The target is a rhodanese domain-containing protein from Kiritimatiellota, or possibly one domain of it. The site spans helix, strand and loop, with hydrophobic side chains lying among charged ones.

Target sequence: MTARSTINTGVAVATLALCAQFLYAAEDCSSGVCSLSSAPKASKAHNLNTFEMKAIVDSGKAVILDARSGEYDDGYRIPGAKSLNSESTPEEIAAIIPSKESPVVTYCGNLKCPASAELAKHLKALGYTNVKEYPEGIAGWREAGGDVDKVK

Starting minibinder, 91 residues: NRREKEELVFSRLSELREKLKGNEDLIEEFIDKLYEYAEAGDYEKIAILFKEMFDKQGVELPEEALEVIIYELKNGNKNFLDEIIFHFIFQ

Backbone model:
Amino acid sequence: MTARSTINTGVAVATLALCAQFLYAAEDCSSGVCSLSSAPKASKAHNLNTFEMKAIVDSGKAVILDARSGEYDDGYRIPGAKSLNSESTPEEIAAIIPSKESPVVTYCGNLKCPASAELAKHLKALGYTNVKEYPEGIAGWREAGGDVDKVK
Amino acid sequence: NRREKEELVFSRLSELREKLKGNEDLIEEFIDKLYEYAEAGDYEKIAILFKEMFDKQGVELPEEALEVIIYELKNGNKNFLDEIIFHFIFQ
């Protein structure tokens, strides 16, 4: 019974846990799961990937914002970045972003960090019209070999 | 001169960008393909990419402008590629 219990409990749970939709999609991953990567399209209108982020940083024409705060701000920045977050006042923001039309990119720690999206939403609510996000954050930047500045 | 060539190219790119306004998915696809082909050094695919996008949007792309784009990318002008990408990402 140990083998049956293990098969029923371990394999069934692991199969369901590994692929909640696996009931009908795991082999699609080997050939047709490309459809999963192509079908569920995250909103790309406002998100940058790393090569776009590198181009933007190198251009020097955008305001780059580190949305991390408190202990989550380790003092390293994507080059040229300034610190603002979703609790920054309109006055603090206006001191850093020259106009409502200024090109702006927000980022934070990594793909799981919500602070970048929260800052972007805050800026848009204040009337900033030209805001993009870099969701991979400083972790993705470093993983891709991007340089960082130490600011503290 | 180089300034005149750049002005020709970015004049055409600005008209294209204006036609693409509001179609962020198409802009993203264009940028992704441009970068992919530039990394691979596949300048024939880059030329096709520009021609097809300009044709789809009904924007004229003089052969002279396309030749400048390909020349600058082929000669490893990283700033030129970055300027194109910035141009299409931001307004």
């Amino acid at each position: 019974m140990t083998a049956r219990s293990t098969i029923n409990t371990g394999v069934a749970v692991a199969t369901l846990a590994l692929c909640a939709q696996f009931l009908y999609a795991a082999e699609d991953c080997s050939s047709g799961v490309c459809s999963l990567s192509s079908a569920p399209k995250a909103s790309k209108a406002h998100n940058l990937n790393t090569f776009e982020m590198k181009a933007i940083v190198d251009s020097g024409k955008a305001v780059i914002l580190d949305a991390r705060s408190g202990e989550y701000d380790d003092g390293y920045r994507i080059p040229g970045a300034k610190s603002l977050n979703s609790e920054s006042t309109p006055e603090e923001i206006a001191a850093i972003i020259p106009s409502k039309e200024s090109p702006v990119v927000t980022y934070c720690g990594n793909l799981k960090c919500p602070a970048s999206a929260e800052l972007a939403k805050h800026l848009k609510a204040l009337g900033y019209t030209n805001v993009k996000e870099y969701p991979e954050g400083i972790a993705g930047w470093r993983e891709a070999g991007g340089d960082v500045d130490k600011v503290k | 001169n180089r300034r005149e060539k750049e002005e020709l190219v970015f004049s055409r790119l600005s008209e294209l960008r204006e036609k693409l306004k509001g179609n962020e998915d198409l802009i993203e696809e264009f940028i992704d393909k441009l970068y992919e082909y530039a990394e691979a050094g596949d300048y024939e695919k880059i030329a096709i990419l520009f021609k097809e996008m300009f044709d789809k949007q009904g924007v004229e792309l003089p052969e002279e402008a396309l030749e400048v784009i390909i020349y600058e990318l082929k000669n490893g002008n990283k700033n030129f590629l970055d300027e194109i990408i910035f141009h299409f990402i931001f307004q």

The binder meets the site through helix 2, helix 5 and the loop that ends its chain. Every structure and binding outcome here comes from computation rather than experiment.

Problem: What does I31→P/Y35→E/I85→Q do to the starting binder?

Solution: It ranks far worse, and no reliable pose emerges. Originally, binder I31 and Y35 in helix 2 rest against target F51, while I85 in helix 5 meets target A55. Proline may disrupt the helix and glutamine may spoil a nonpolar contact, but the effects cannot be separated.

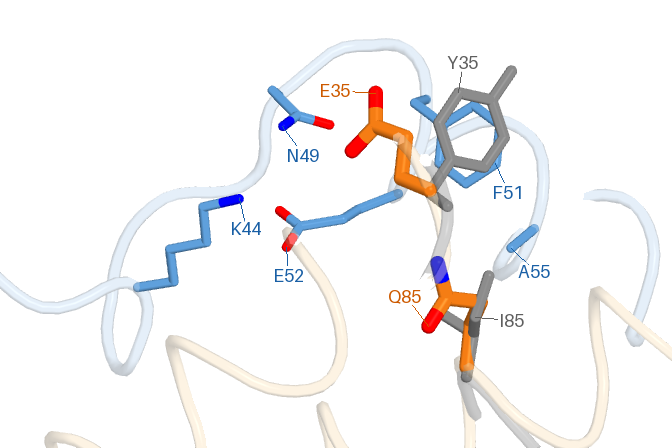
I85→Q and Y35→E near target F51, E52 and A55, with old side chains gray, new ones orange and target residues blue. Only one of the repeated predictions is pictured each time, with dashes for its possible hydrogen bonds; the text follows the consensus of the predictions, so the two can differ.

Problem: How does F90→W, in the binder's final loop, fare?

Solution: The variant ranks far worse than the start. Binder F90 nestles among target I56, A62, P103, V104, V105, N130 and K132, whereas the tryptophan version cannot be placed with confidence. The larger ring probably overfills this mostly hydrophobic pocket.

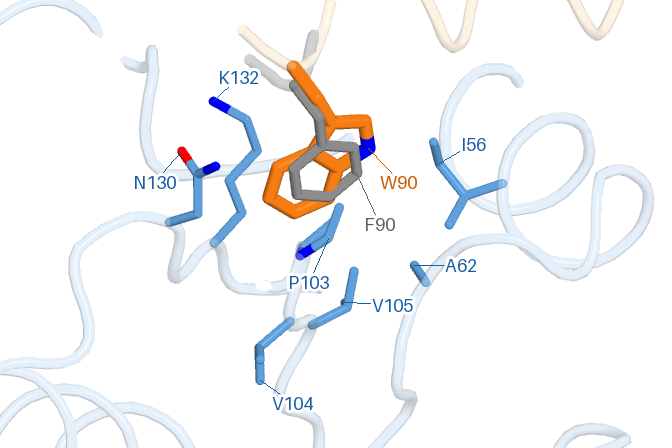
F90→W among target I56, A62, P103, V104 and V105.

Problem: What about E24→R/D32→N/F90→H?

Solution: This ranks far worse too, with no dependable pose. Asparagine removes the charge that binder D32 holds near target E52, but arginine reverses that of E24, which forms a salt bridge with target K132. Histidine is also more polar than the pocket's phenylalanine. Either of the latter changes could be responsible.

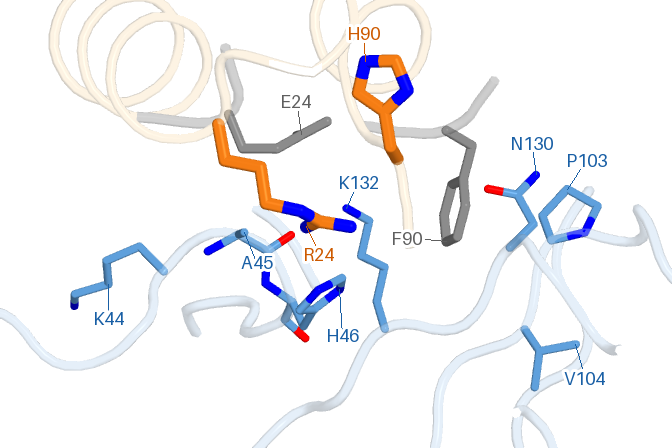
F90→H and E24→R, laid onto the earlier pose, near target A45, P103 and K132.

Problem: Where does K74→G/Q91→N land?

Solution: It ranks better and becomes the best design so far. Binder position 74, in helix 4, has no lasting target contact with either side chain. Q91 only grazes target N130, and N91 holds no steady contact. The contacts leave the gain unexplained.

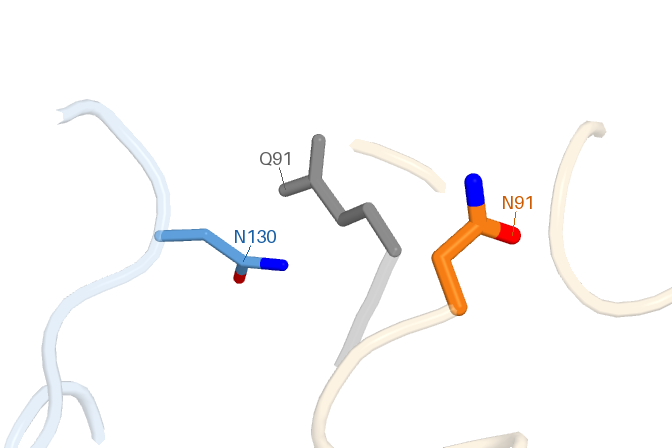
Q91→N beside target N130.

Problem: With those edits carried forward, what follows from F86→A?

Solution: The design ranks worse. Binder F86, in helix 5, lies against target I56, K61 and P103, while alanine reaches only K61. Binder E83 gains packing against that lysine, apparently too little to replace the ring's hydrophobic coverage.

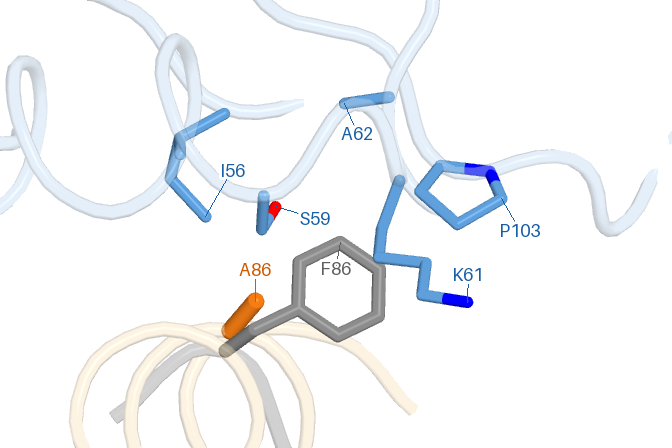
F86→A near target I56, K61 and P103.

Problem: How does F86→Q/F90→E compare with the best design so far?

Solution: It ranks far worse and has no trustworthy pose. Both binder rings normally cover target I56 and P103. Burying an amide and a carboxylate there would mean stripping away their water, a likely reason for the drop.

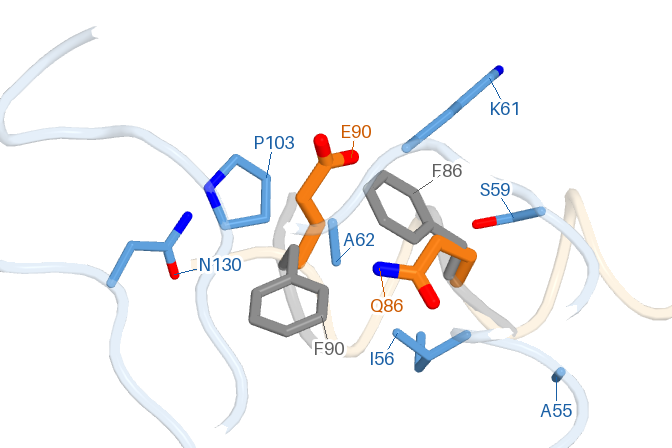
F90→E and F86→Q, laid onto the earlier pose, near target I56, A62 and P103.

Problem: What happens with D82→Y/F86→E?

Solution: The variant ranks far worse, its placement uncertain. Binder D82 touches target A55 and sits near the like charge of target D58. Tyrosine removes that repulsion but adds bulk, while glutamate brings charge to where F86 covers target I56 and P103. Both edits may contribute.

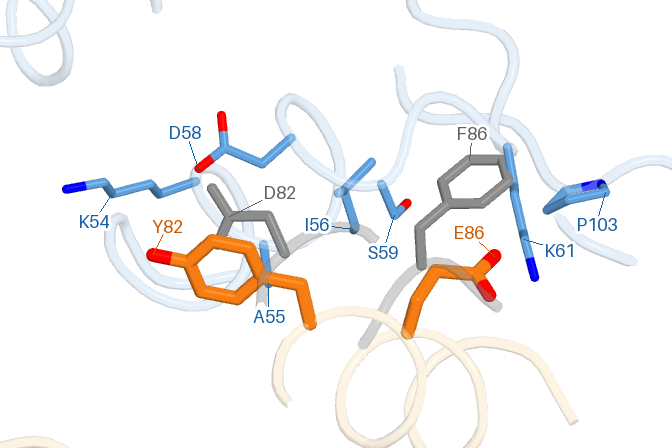
F86→E and D82→Y near target A55, I56, D58 and P103.

Problem: And E28→W/K78→Y/I89→W?

Solution: Again the result ranks far worse, without a credible pose. Binder E28 merely brushes target K44, but K78 pairs with target D58, and I89 fits among target L48, E52, I56 and K132. Losing the salt bridge and crowding the isoleucine's space are both plausible causes.

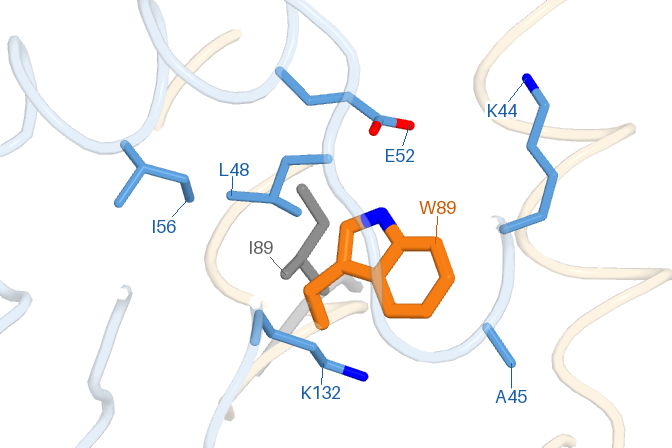
I89→W, laid onto the earlier pose, among target L48, E52, I56 and K132.

Problem: What does D82→A do alone?

Solution: It ranks worse. Alanine still touches target A55 and removes the like charge near target D58, yet binder K78 loses its salt bridge to D58. Perhaps the aspartate, a helical turn from K78, holds that lysine in position.

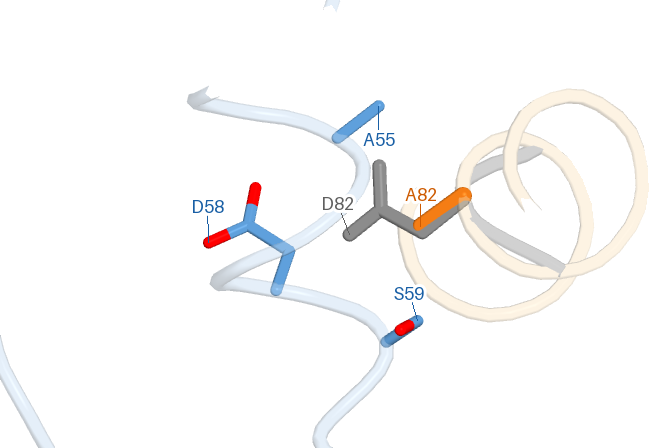
D82→A near target A55, D58 and S59, with the old binder laid onto the new pose.

Problem: Where does E28→D/D82→L place?

Solution: This pair ranks worse. Binder D28 lies against target K44 and hydrogen-bonds to its backbone, and L82 still meets target A55. However, the pose shifts, separating binder I31 from target F51 and breaking the bridge from binder K78 to target D58. These losses seem to outweigh both the new bond and the relief of moving binder D32 away from target E52.

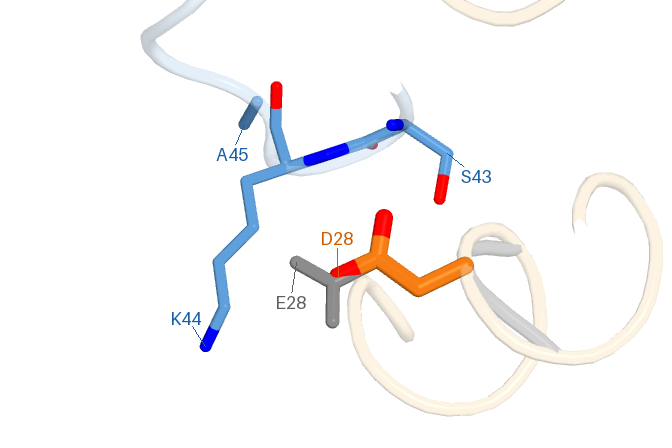
E28→D near target S43, K44 and A45, with the old binder laid onto the new pose.

Problem: What comes of E6→A/Y35→E/L66→E?

Solution: The variant ranks better, and all three edits are kept. Binder positions 6 and 66 make no stable target contact before or after. E35 still lies against target F51, which binder L34 and A38 now reach in place of I31. Binder E83 also gains packing on target K61, and D32 no longer sits near target E52. A better seating of helix 2 may explain the gain, though no edit is isolated. Y35→E also appears in the first variant, so suspicion there shifts toward its companions.

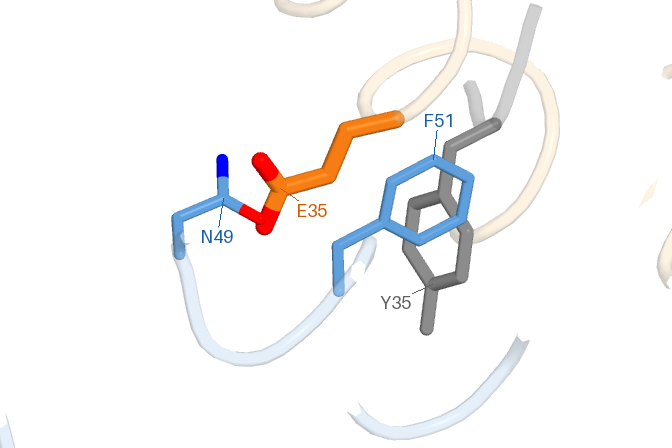
Y35→E near target N49 and F51, with the old binder laid onto the new pose.

Problem: How does the design respond to F88→L?

Solution: It ranks better, making this the best design so far. Neither side chain at this helix 5 position steadily touches the target. Binder I31 returns to target F51 as L34 and A38 leave it, so any effect is presumably indirect, perhaps through the binder's internal packing.

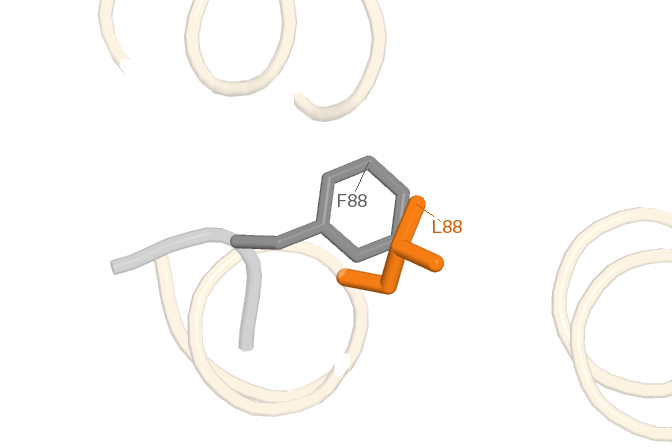
F88→L, with no target residue close enough to draw.

Problem: What is the effect of adding P62→A/I69→M to the binder?

Solution: The pair ranks better and is carried forward. Binder loop position 62 and helix 4 position 69 have no persistent target contact, old or new. The pose shifts, and binder L34 and A38 again replace I31 against target F51. Binder R17 moves away from the like charge of target K132, while R3 approaches that of target K61. These exchanges offer no clear explanation.

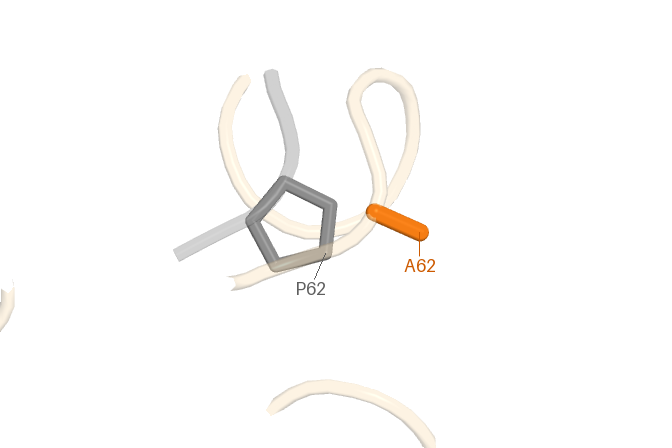
P62→A, with the old binder laid onto the new pose and no target residue close enough to draw.

Problem: How does E83→L/F86→A turn out?

Solution: It ranks worse. Binder L83 touches target S59 and K61 but gives up glutamate's salt bridge to K61, and A86 loses target I56 and P103. Binder E35 gains a hydrogen bond to target N49, and R3 moves away from target K61, evidently without compensating. The earlier result for F86→A alone points to the missing ring.

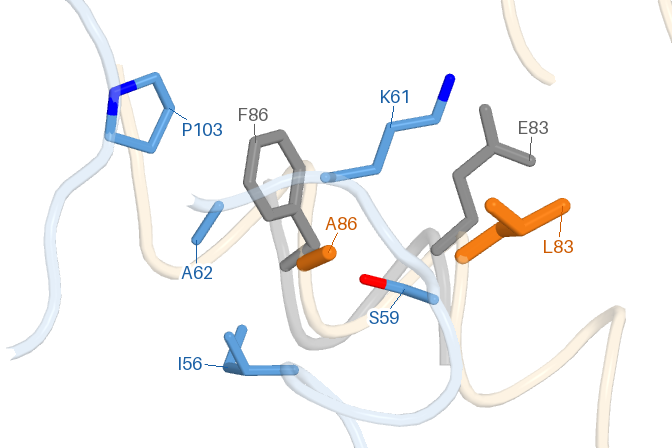
F86→A and E83→L near target I56, S59, K61 and P103.

Problem: How does L13→I/E83→L turn out?

Solution: This variant ranks better, and both edits stay. Binder L83 rests against target K61 without the salt bridge, probably along the lysine's hydrocarbon stem, and binder R3 no longer sits near that charge. Position 13, in helix 1, has no steady target contact either way. The bridge thus appears dispensable with F86 present, although neither edit can claim the gain alone.

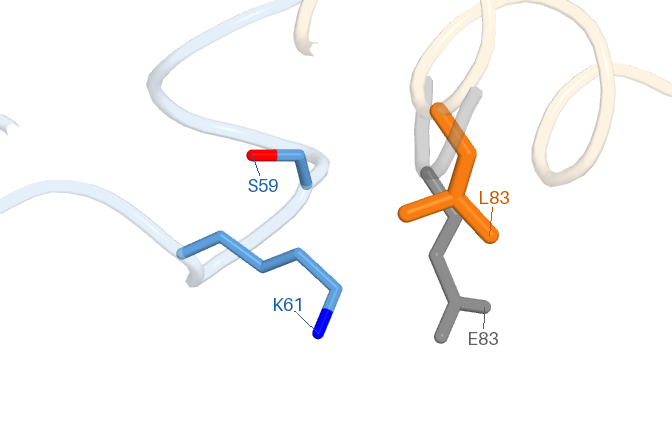
E83→L beside target S59 and K61.

That variant is the overall best, carrying E6→A/L13→I/Y35→E/P62→A/L66→E/I69→M/K74→G/E83→L/F88→L/Q91→N. It ranks far better than the start, and its interface is predicted with confidence.

Final sequence: NRREKAELVFSRISELREKLKGNEDLIEEFIDKLEEYAEAGDYEKIAILFKEMFDKQGVELAEEAEEVMIYELGNGNKNFLDLIIFHLIFN

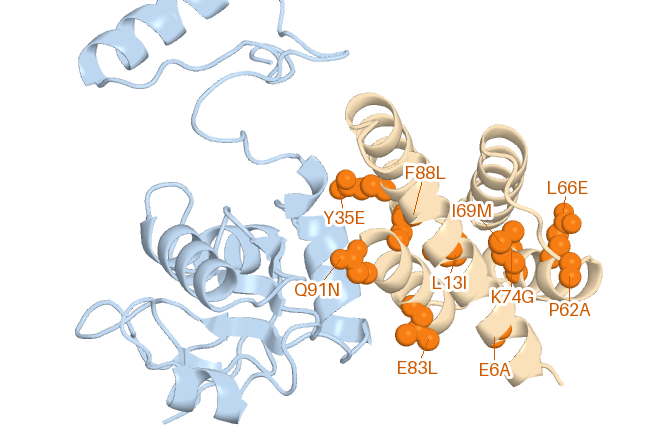
The final complex, with the target pale blue, the binder pale orange and side chains that differ from the start as orange spheres.

The predictions favor a closely fitted hydrophobic center: binder F90 in the pocket around target I56, P103 and V105, F86 across target I56, K61 and P103, and I89 against target L48 and I56. Beside it, binder I85 covers target F51 and A55, while L34, E35 and A38 also surround F51. Position 35 need not be aromatic.

At the edges, they favor binder K78 paired with target D58, with D82 retained despite its like charge. Leucine suits position 83 against target K61, and binder N91 ends up making a backbone hydrogen bond to target N130. Positions outside the interface also deserve attention, since every improved variant edits at least one.

They disfavor tryptophan at binder position 90 and alanine at 82 or 86. On the weaker evidence of combined edits, they also disfavor polar replacements at 85, 86 or 90, proline at 31 and tryptophan at 89.